Scientist: How does the starting nanobody sit on its target, a ModE family transcriptional regulator from Bacteroidota?

Target: MKKFKFKYWVENEGEKFYGPGPNELVKRIHKEGSLSKAAAQMNMSYKKAWDLVQRLNKHAAEPLVILKKGGSHGGGAEITPYALKVIREYEKLEQKLSELLEQENNLLKIIK

Starting nanobody: QWQLVESGGGLVQAGGSLRLSCTASGFEFSSRGMGWYRQTAGNEREWVAYIFSDGETAYADSVKGRFTISRDNAKNTVYLQMNSLKPEDTAVYYCATERVEGGLPYWYWGQGTPVTVSS

A model of the two together, with the target as the first chain:
């Protein structure tokens, strides 16, 4: 059975800014309270996850991820209320796009 | 130097109301989001409400419909109106905003104001 799959992302001045990867990372940070745990769950290196978070915080209107100060036993990460809003709007648009693709089935009819 | 000074906490009976204030200095208040968090003994701080620089608001599910956050940019002050208070709202309430240190964002906290809701 053939069905549509799609991905989309937001670019900032020609660079990828927010899409499936960043959205999932931010959600996993929210759940785990930890950048390293979130990265591991996505099979993403800590360095890549760190660079992604820094890029998100640099280019967004407000920080998405706040770091907790700590030593060997106290560090962590949390997401901001701004990030919760970003996740919600990203997934709301994703749902609208999915609904549009369900309504537009001429391609699937042709390729059977 | 930055300051966040909370006030308005106290003892109140269940079903009652309190209004918290947080006055800010040392940074550009009007361009920043401001939040309220709360903490009970032995637990991590819990987000309560947030007001964005454009005035849009967001609330934790546990307080929606009972709490209202607002801001007065002329007074560098953010407010939390707490209505229909419950014993589980008992906590130290903290005002917060982000601060960049070494290129990285952290929460900057006030000293907190204690709220006790008696049954």
């Amino acid at each position: 059975m053939k069905k549509f799959k799609f991905k989309y992302w937001v670019e900032n001045e020609g660079e990828k800014f927010y899409g499936p990867g960043p959205n999932e990372l931010v959600k996993r940070i929210h759940k785990e309270g930890s950048l390293s745990k979130a990265a591991a769950q996505m099979n993403m290196s800590y360095k890549k996850a760190w660079d992604l978070v820094q890029r998100l915080n640099k280019h967004a209107a407000e920080p998405l991820v706040i770091l907790k100060k700590g030593g060997s036993h106290g560090g962590g990460a949390e997401i901001t209320p701004y990030a919760l809003k970003v996740i919600r709007e990203y997934e709301k648009l994703e749902q609208k796009l999915s609904e549009l693709l369900e309504q537009e089935n001429n391609l699937l009819k042709i390729i059977k | 130097q930055w300051q966040l000074v909370e006030s308005g906490g106290g003892l109140v009976q269940a079903g009652g109301s309190l209004r918290l204030s947080c006055t800010a200095s040392g940074f550009e208040f009007s361009s920043r989001g401001m939040g309220w968090y709360r903490q009970t003994a032995g637990n991590e701080r819990e987000w309560v409400a947030y007001i964005f620089s454009d005035g849009e608001t967001a609330y934790a599910d546990s307080v929606k419909g009972r709490f209202t956050i607002s801001r007065d940019n002329a007074k560098n002050t953010v407010y939390l109106q707490m209505n229909s208070l419950k014993p589980e709202d008992t906590a130290v309430y903290y005002c917060a905003t982000e601060r960049v240190e070494g290129g990285l964002p952290y929460w900057y906290w006030g000293q907190g104001t204690p709220v006790t809701v008696s049954s």

Colleague: Every structure here is modelled, and every outcome is predicted rather than measured. Numbering each chain sequentially, the binder's CDR3 lies across target Pro63, Ile66 and Pro81, while CDR2 meets target Glu62, Tyr82 and Lys85. From the framework, Trp47 rests on target Pro81 and Leu84, and Glu44 pairs with target Lys68.

Scientist: In CDR3, glutamate 98 rests against target Pro63. What about swapping it to threonine?

Colleague: That ranks higher and becomes the incumbent. Threonine keeps the contact, and binder Pro105 gains target Asn57, though some contacts elsewhere disappear. A small, neutral residue probably suits the nonpolar proline ring better.

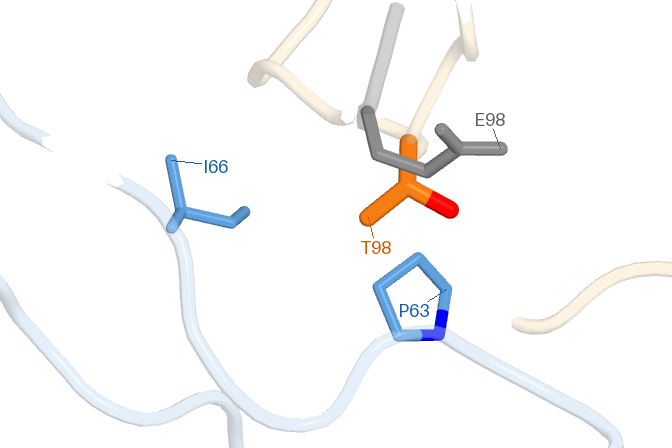
Glutamate 98 to threonine, with the old side chain gray, the new one orange, and target Pro63 and Ile66 blue. Each close-up shows one of several predicted models, with close polar atoms joined by dashes; the text goes by what most predictions agree on, which may be fewer bonds.

Scientist: CDR2's Glu56 forms salt bridges with target Lys85 and Arg88. Suppose we combine glutamate 56 to alanine with threonine 98 to valine, beside target Pro63?

Colleague: The design comes out behind in the prediction. Val98 shifts to target Ile66, and Ala56 makes no lasting contact. Losing the charge may be responsible, but the swaps aren't separated.

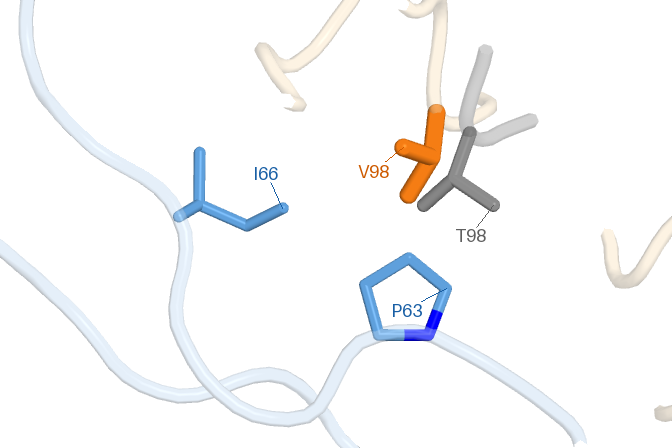
Threonine 98 to valine, near target Pro63 and Ile66.

Scientist: And just glutamate 56 to glutamine, facing that same lysine and arginine?

Colleague: It ranks lower. A hydrogen bond to target Lys85 replaces the salt bridges. Glutamine is similar in size but neutral, which suggests the charge matters.

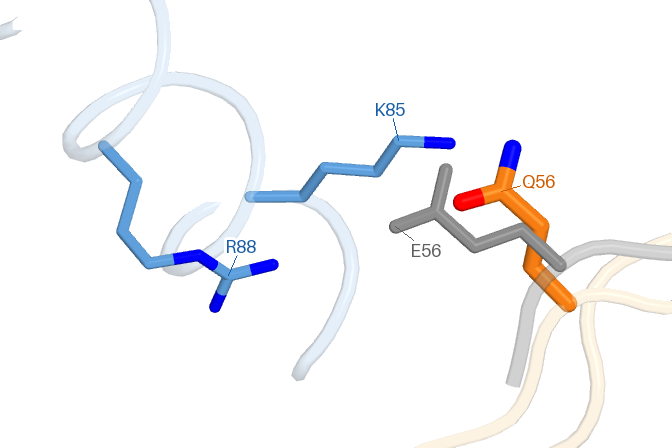
Glutamate 56 to glutamine, with target Lys85 and Arg88.

Scientist: What about reversing the charge there, glutamate 56 to arginine?

Colleague: That falls far behind the incumbent. Arg56 only grazes target Lys85, probably because the positive patch repels it.

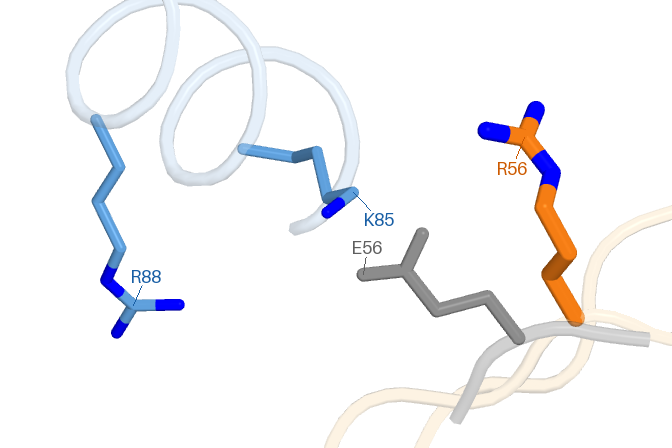
Glutamate 56 to arginine, with target Lys85 and Arg88.

Scientist: CDR3's Pro105 nestles against target Asn57, Pro63 and Ile66. How does proline 105 to alanine fare?

Colleague: About level, so the incumbent stays. Alanine keeps only target Pro63, but a new hydrogen bond from the backbone of binder Gly103 to target Gln54 may compensate.

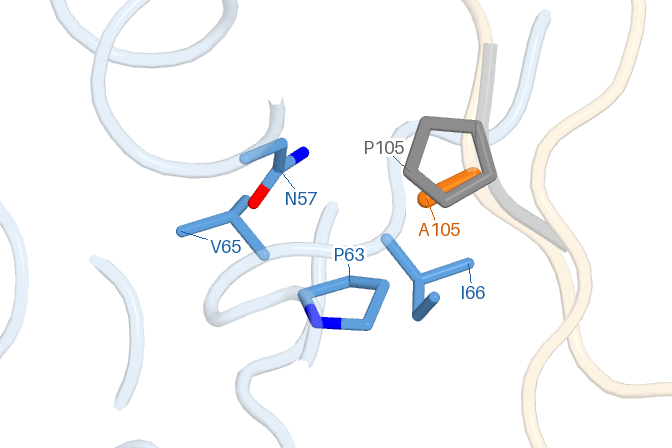
Proline 105 to alanine, among target Asn57, Pro63, Val65 and Ile66.

Scientist: And proline 105 to methionine, against that same surface?

Colleague: It ranks far lower. The prediction cannot place the binder reliably, so there are no contacts to interpret. The long side chain may simply not fit.

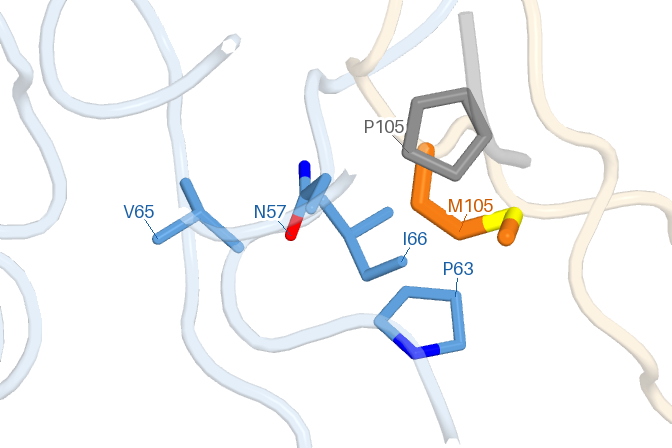
Proline 105 to methionine, among target Asn57, Pro63, Val65 and Ile66.

Scientist: Back at the salt bridges to target Lys85 and Arg88, what does glutamate 56 to aspartate do?

Colleague: It comes out ahead, joining Thr98 in the incumbent. Aspartate bridges only to target Lys85, so the contacts don't explain the gain. Perhaps a shorter acid gives up less freedom when it pairs.

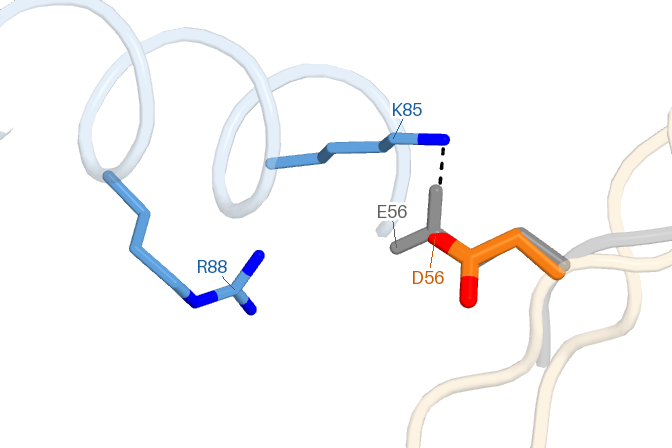
Glutamate 56 to aspartate, with target Lys85 and Arg88.

Scientist: Then aspartate 56 to proline, at that bridge to target Lys85?

Colleague: Much lower in the ranking. Proline hardly reaches the lysine, and binder Phe52 leaves target Pro81. The missing charge and a constrained backbone could both contribute.

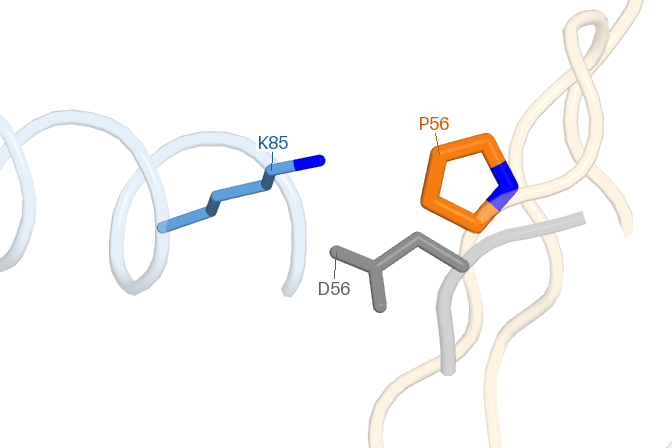
Aspartate 56 to proline, beside target Lys85.

Scientist: In CDR1, Gly33 just brushes target Glu62. What about glycine 33 to lysine?

Colleague: The design lands far behind, with no dependable placement on the target. Despite the complementary charge, there may be too little room for lysine.

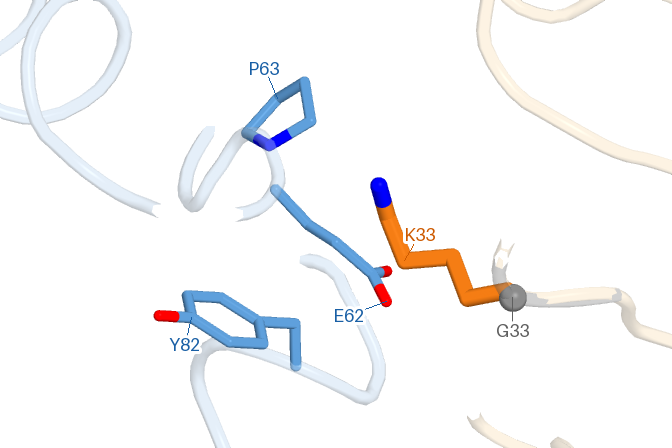
Glycine 33 to lysine, laid onto the earlier design's pose, with target Glu62, Pro63 and Tyr82.

Scientist: CDR3's Trp107 covers target Ile66, Thr80 and Pro81 and hydrogen-bonds to Glu78. Suppose we pair tryptophan 107 to tyrosine with proline 105 to alanine, over target Asn57, Pro63 and Ile66?

Colleague: Together they rank lower. Tyr107 keeps target Ile66 and the Glu78 bond but loses Thr80 and Pro81, while Ala105 holds only target Pro63. Alanine alone was neutral earlier, so the smaller ring is the likelier cause.

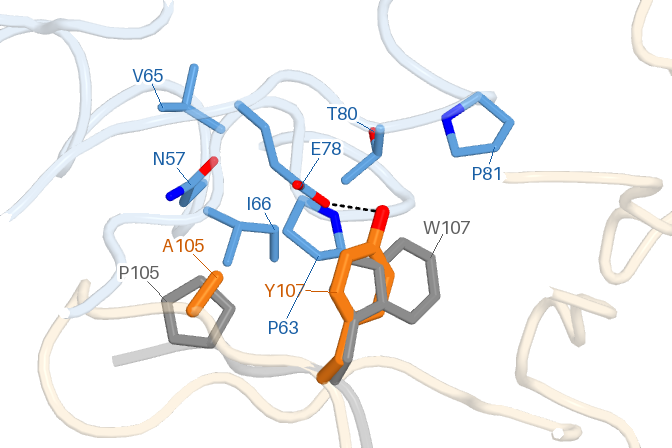
Tryptophan 107 to tyrosine and proline 105 to alanine, with target Pro63, Ile66, Glu78, Thr80 and Pro81.

Scientist: How about glycine 33 to threonine with aspartate 54 to glutamate in CDR2? The old residues skim target Glu62 and Lys85, respectively.

Colleague: That comes out far behind. Thr33 hydrogen-bonds to target Glu62 and Glu54 bridges to target Lys85, but binder Tyr50 loses its hold on that glutamate, and binder Trp47 leaves target Pro81. The new contacts may displace more useful ones, though neither swap can be singled out.

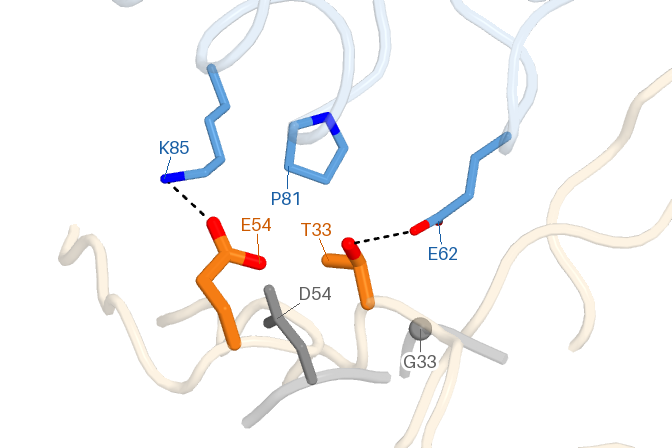
Glycine 33 to threonine and aspartate 54 to glutamate, with target Glu62, Pro81 and Lys85.

Scientist: And glycine 33 to tyrosine alone, again at the edge of target Glu62?

Colleague: It ranks far below the incumbent. The ring lies against that glutamate, while binder Tyr50 stops doing so and binder Thr98 loses target Pro63. Its bulk probably crowds the neighbours.

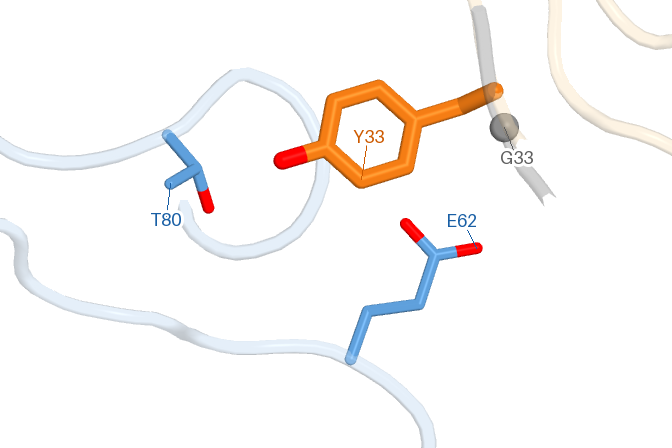
Glycine 33 to tyrosine, with target Glu62 and Thr80.

Scientist: What does tryptophan 107 to tyrosine do by itself, over target Ile66, Glu78, Thr80 and Pro81?

Colleague: The prediction puts it far behind. Tyrosine touches target Ile66 and Glu78, without the hydrogen bond. Tryptophan's larger ring seems needed to span this patch. The milder drop alongside Ala105 may reflect the bond surviving there.

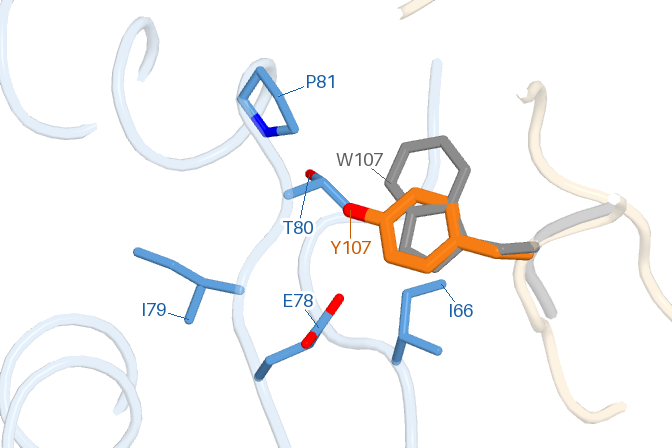
Tryptophan 107 to tyrosine, with target Ile66, Glu78, Thr80 and Pro81.

Scientist: Consider glycine 33 to serine with alanine 58 to leucine in CDR2. The glycine scarcely meets target Glu62, and the alanine has no stable contact.

Colleague: This design ranks higher, and both swaps enter the incumbent. Ser33 hydrogen-bonds to target Glu62, and binder Tyr50 keeps its own bond there. Leu58 reaches target Pro81, and binder Trp47 regains target Leu84. A compact hydroxyl and added nonpolar contact could each help, but their shares are unknown.

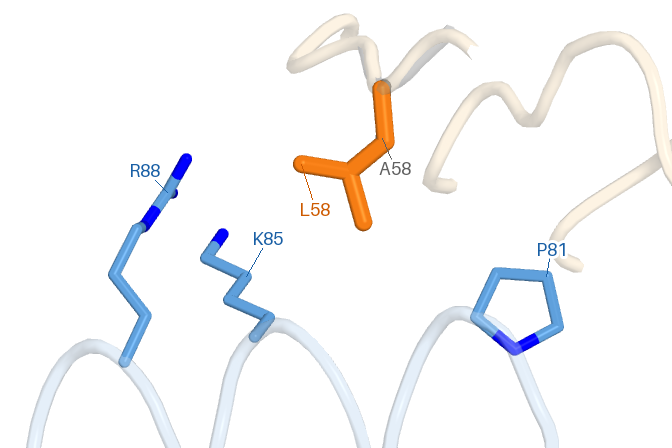
Alanine 58 to leucine, with target Pro81, Lys85 and Arg88.

Scientist: What about serine 33 to proline with tyrosine 50 to phenylalanine in CDR2? Both hydrogen-bond to target Glu62, and the tyrosine also touches target Pro81.

Colleague: They drop the design far behind. Pro33 touches target Glu62 and Phe50 keeps target Pro81, but both bonds vanish. Removing the hydroxyls probably leaves the target's carboxylate short of partners.

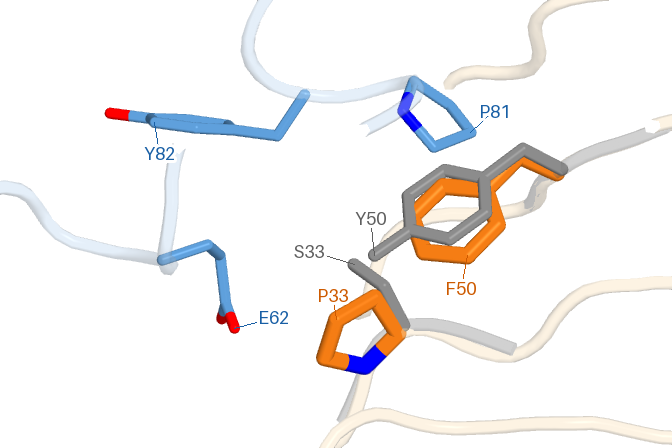
Serine 33 to proline and tyrosine 50 to phenylalanine, with target Glu62, Pro81 and Tyr82.

Scientist: CDR2's Phe52 lies against target Glu62, Tyr82 and Lys85, and binder Pro105 against target Pro63 and Ile66. How about phenylalanine 52 to histidine with proline 105 to isoleucine?

Colleague: That ranks much lower. His52 loses target Glu62, and Ile105 loses target Ile66. Despite some gains elsewhere, binder Leu58 leaves target Pro81, and binder Trp107 loses target Thr80 and its Glu78 bond. Either swap might shift how the binder sits.

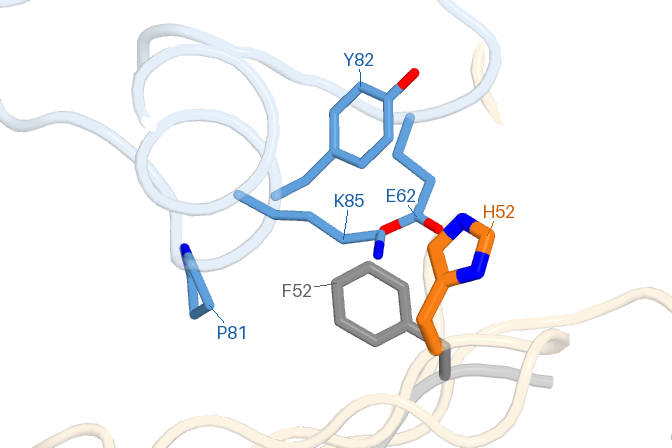
Phenylalanine 52 to histidine, with target Glu62, Pro81, Tyr82 and Lys85.

Scientist: And proline 105 to valine, at those same proline contacts, with tyrosine 106 to leucine? That CDR3 tyrosine only brushes target Ile66.

Colleague: The pair comes out far behind. Val105 keeps target Pro63 and Ile66, while Leu106 makes no steady contact. New salt bridges form in CDR2, but binder Trp107 again loses target Thr80 and the Glu78 bond. An altered loop shape may unsettle the tryptophan.

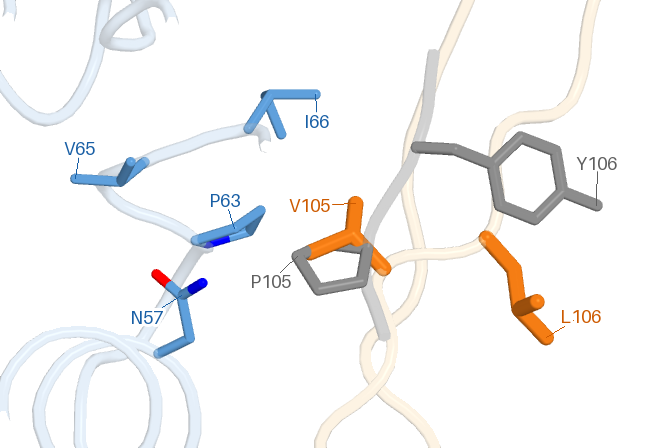
Proline 105 to valine and tyrosine 106 to leucine, with target Asn57, Pro63, Val65 and Ile66.

Scientist: Which design ranks highest overall?

Colleague: The one carrying Ser33, Asp56, Leu58 and Thr98. It ranks far above the start, with a confidently predicted interface.

Its sequence: QWQLVESGGGLVQAGGSLRLSCTASGFEFSSRSMGWYRQTAGNEREWVAYIFSDGDTLYADSVKGRFTISRDNAKNTVYLQMNSLKPEDTAVYYCATTRVEGGLPYWYWGQGTPVTVSS

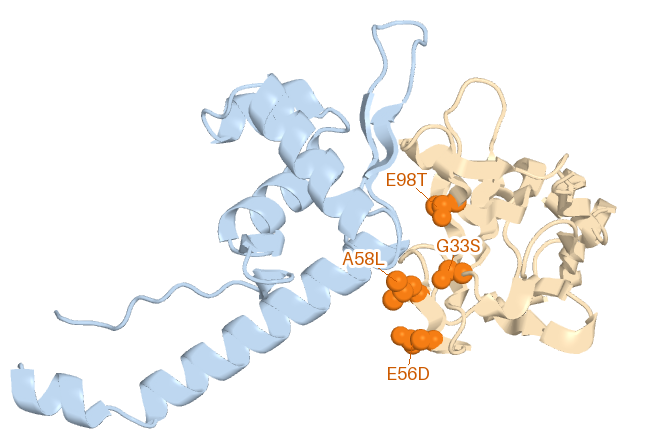
The whole final complex, target pale blue and binder pale orange, with side chains that differ from the start as orange spheres.

Scientist: So what does this target want from a binder?

Colleague: The predictions favor nonpolar cover over target Pro63, Ile66 and Pro81, supplied by binder Trp107, Pro105, Thr98, Trp47 and Leu58. Around target Glu62, they favor hydroxyls from binder Ser33 and Tyr50, with Phe52 alongside. Target Lys85 is best met by an acid at binder position 56, preferably aspartate, while binder Glu44 pairs with target Lys68.

On the binder, they argue against a neutral or positive residue at 56, bulk at 33, methionine at 105 and tyrosine at 107. Branched residues at 105 also look unfavorable, though they appear only in paired swaps. Above all, the predictions favor keeping binder Tyr50 bonded to target Glu62 and binder Trp107 to target Glu78, even over gaining contacts elsewhere.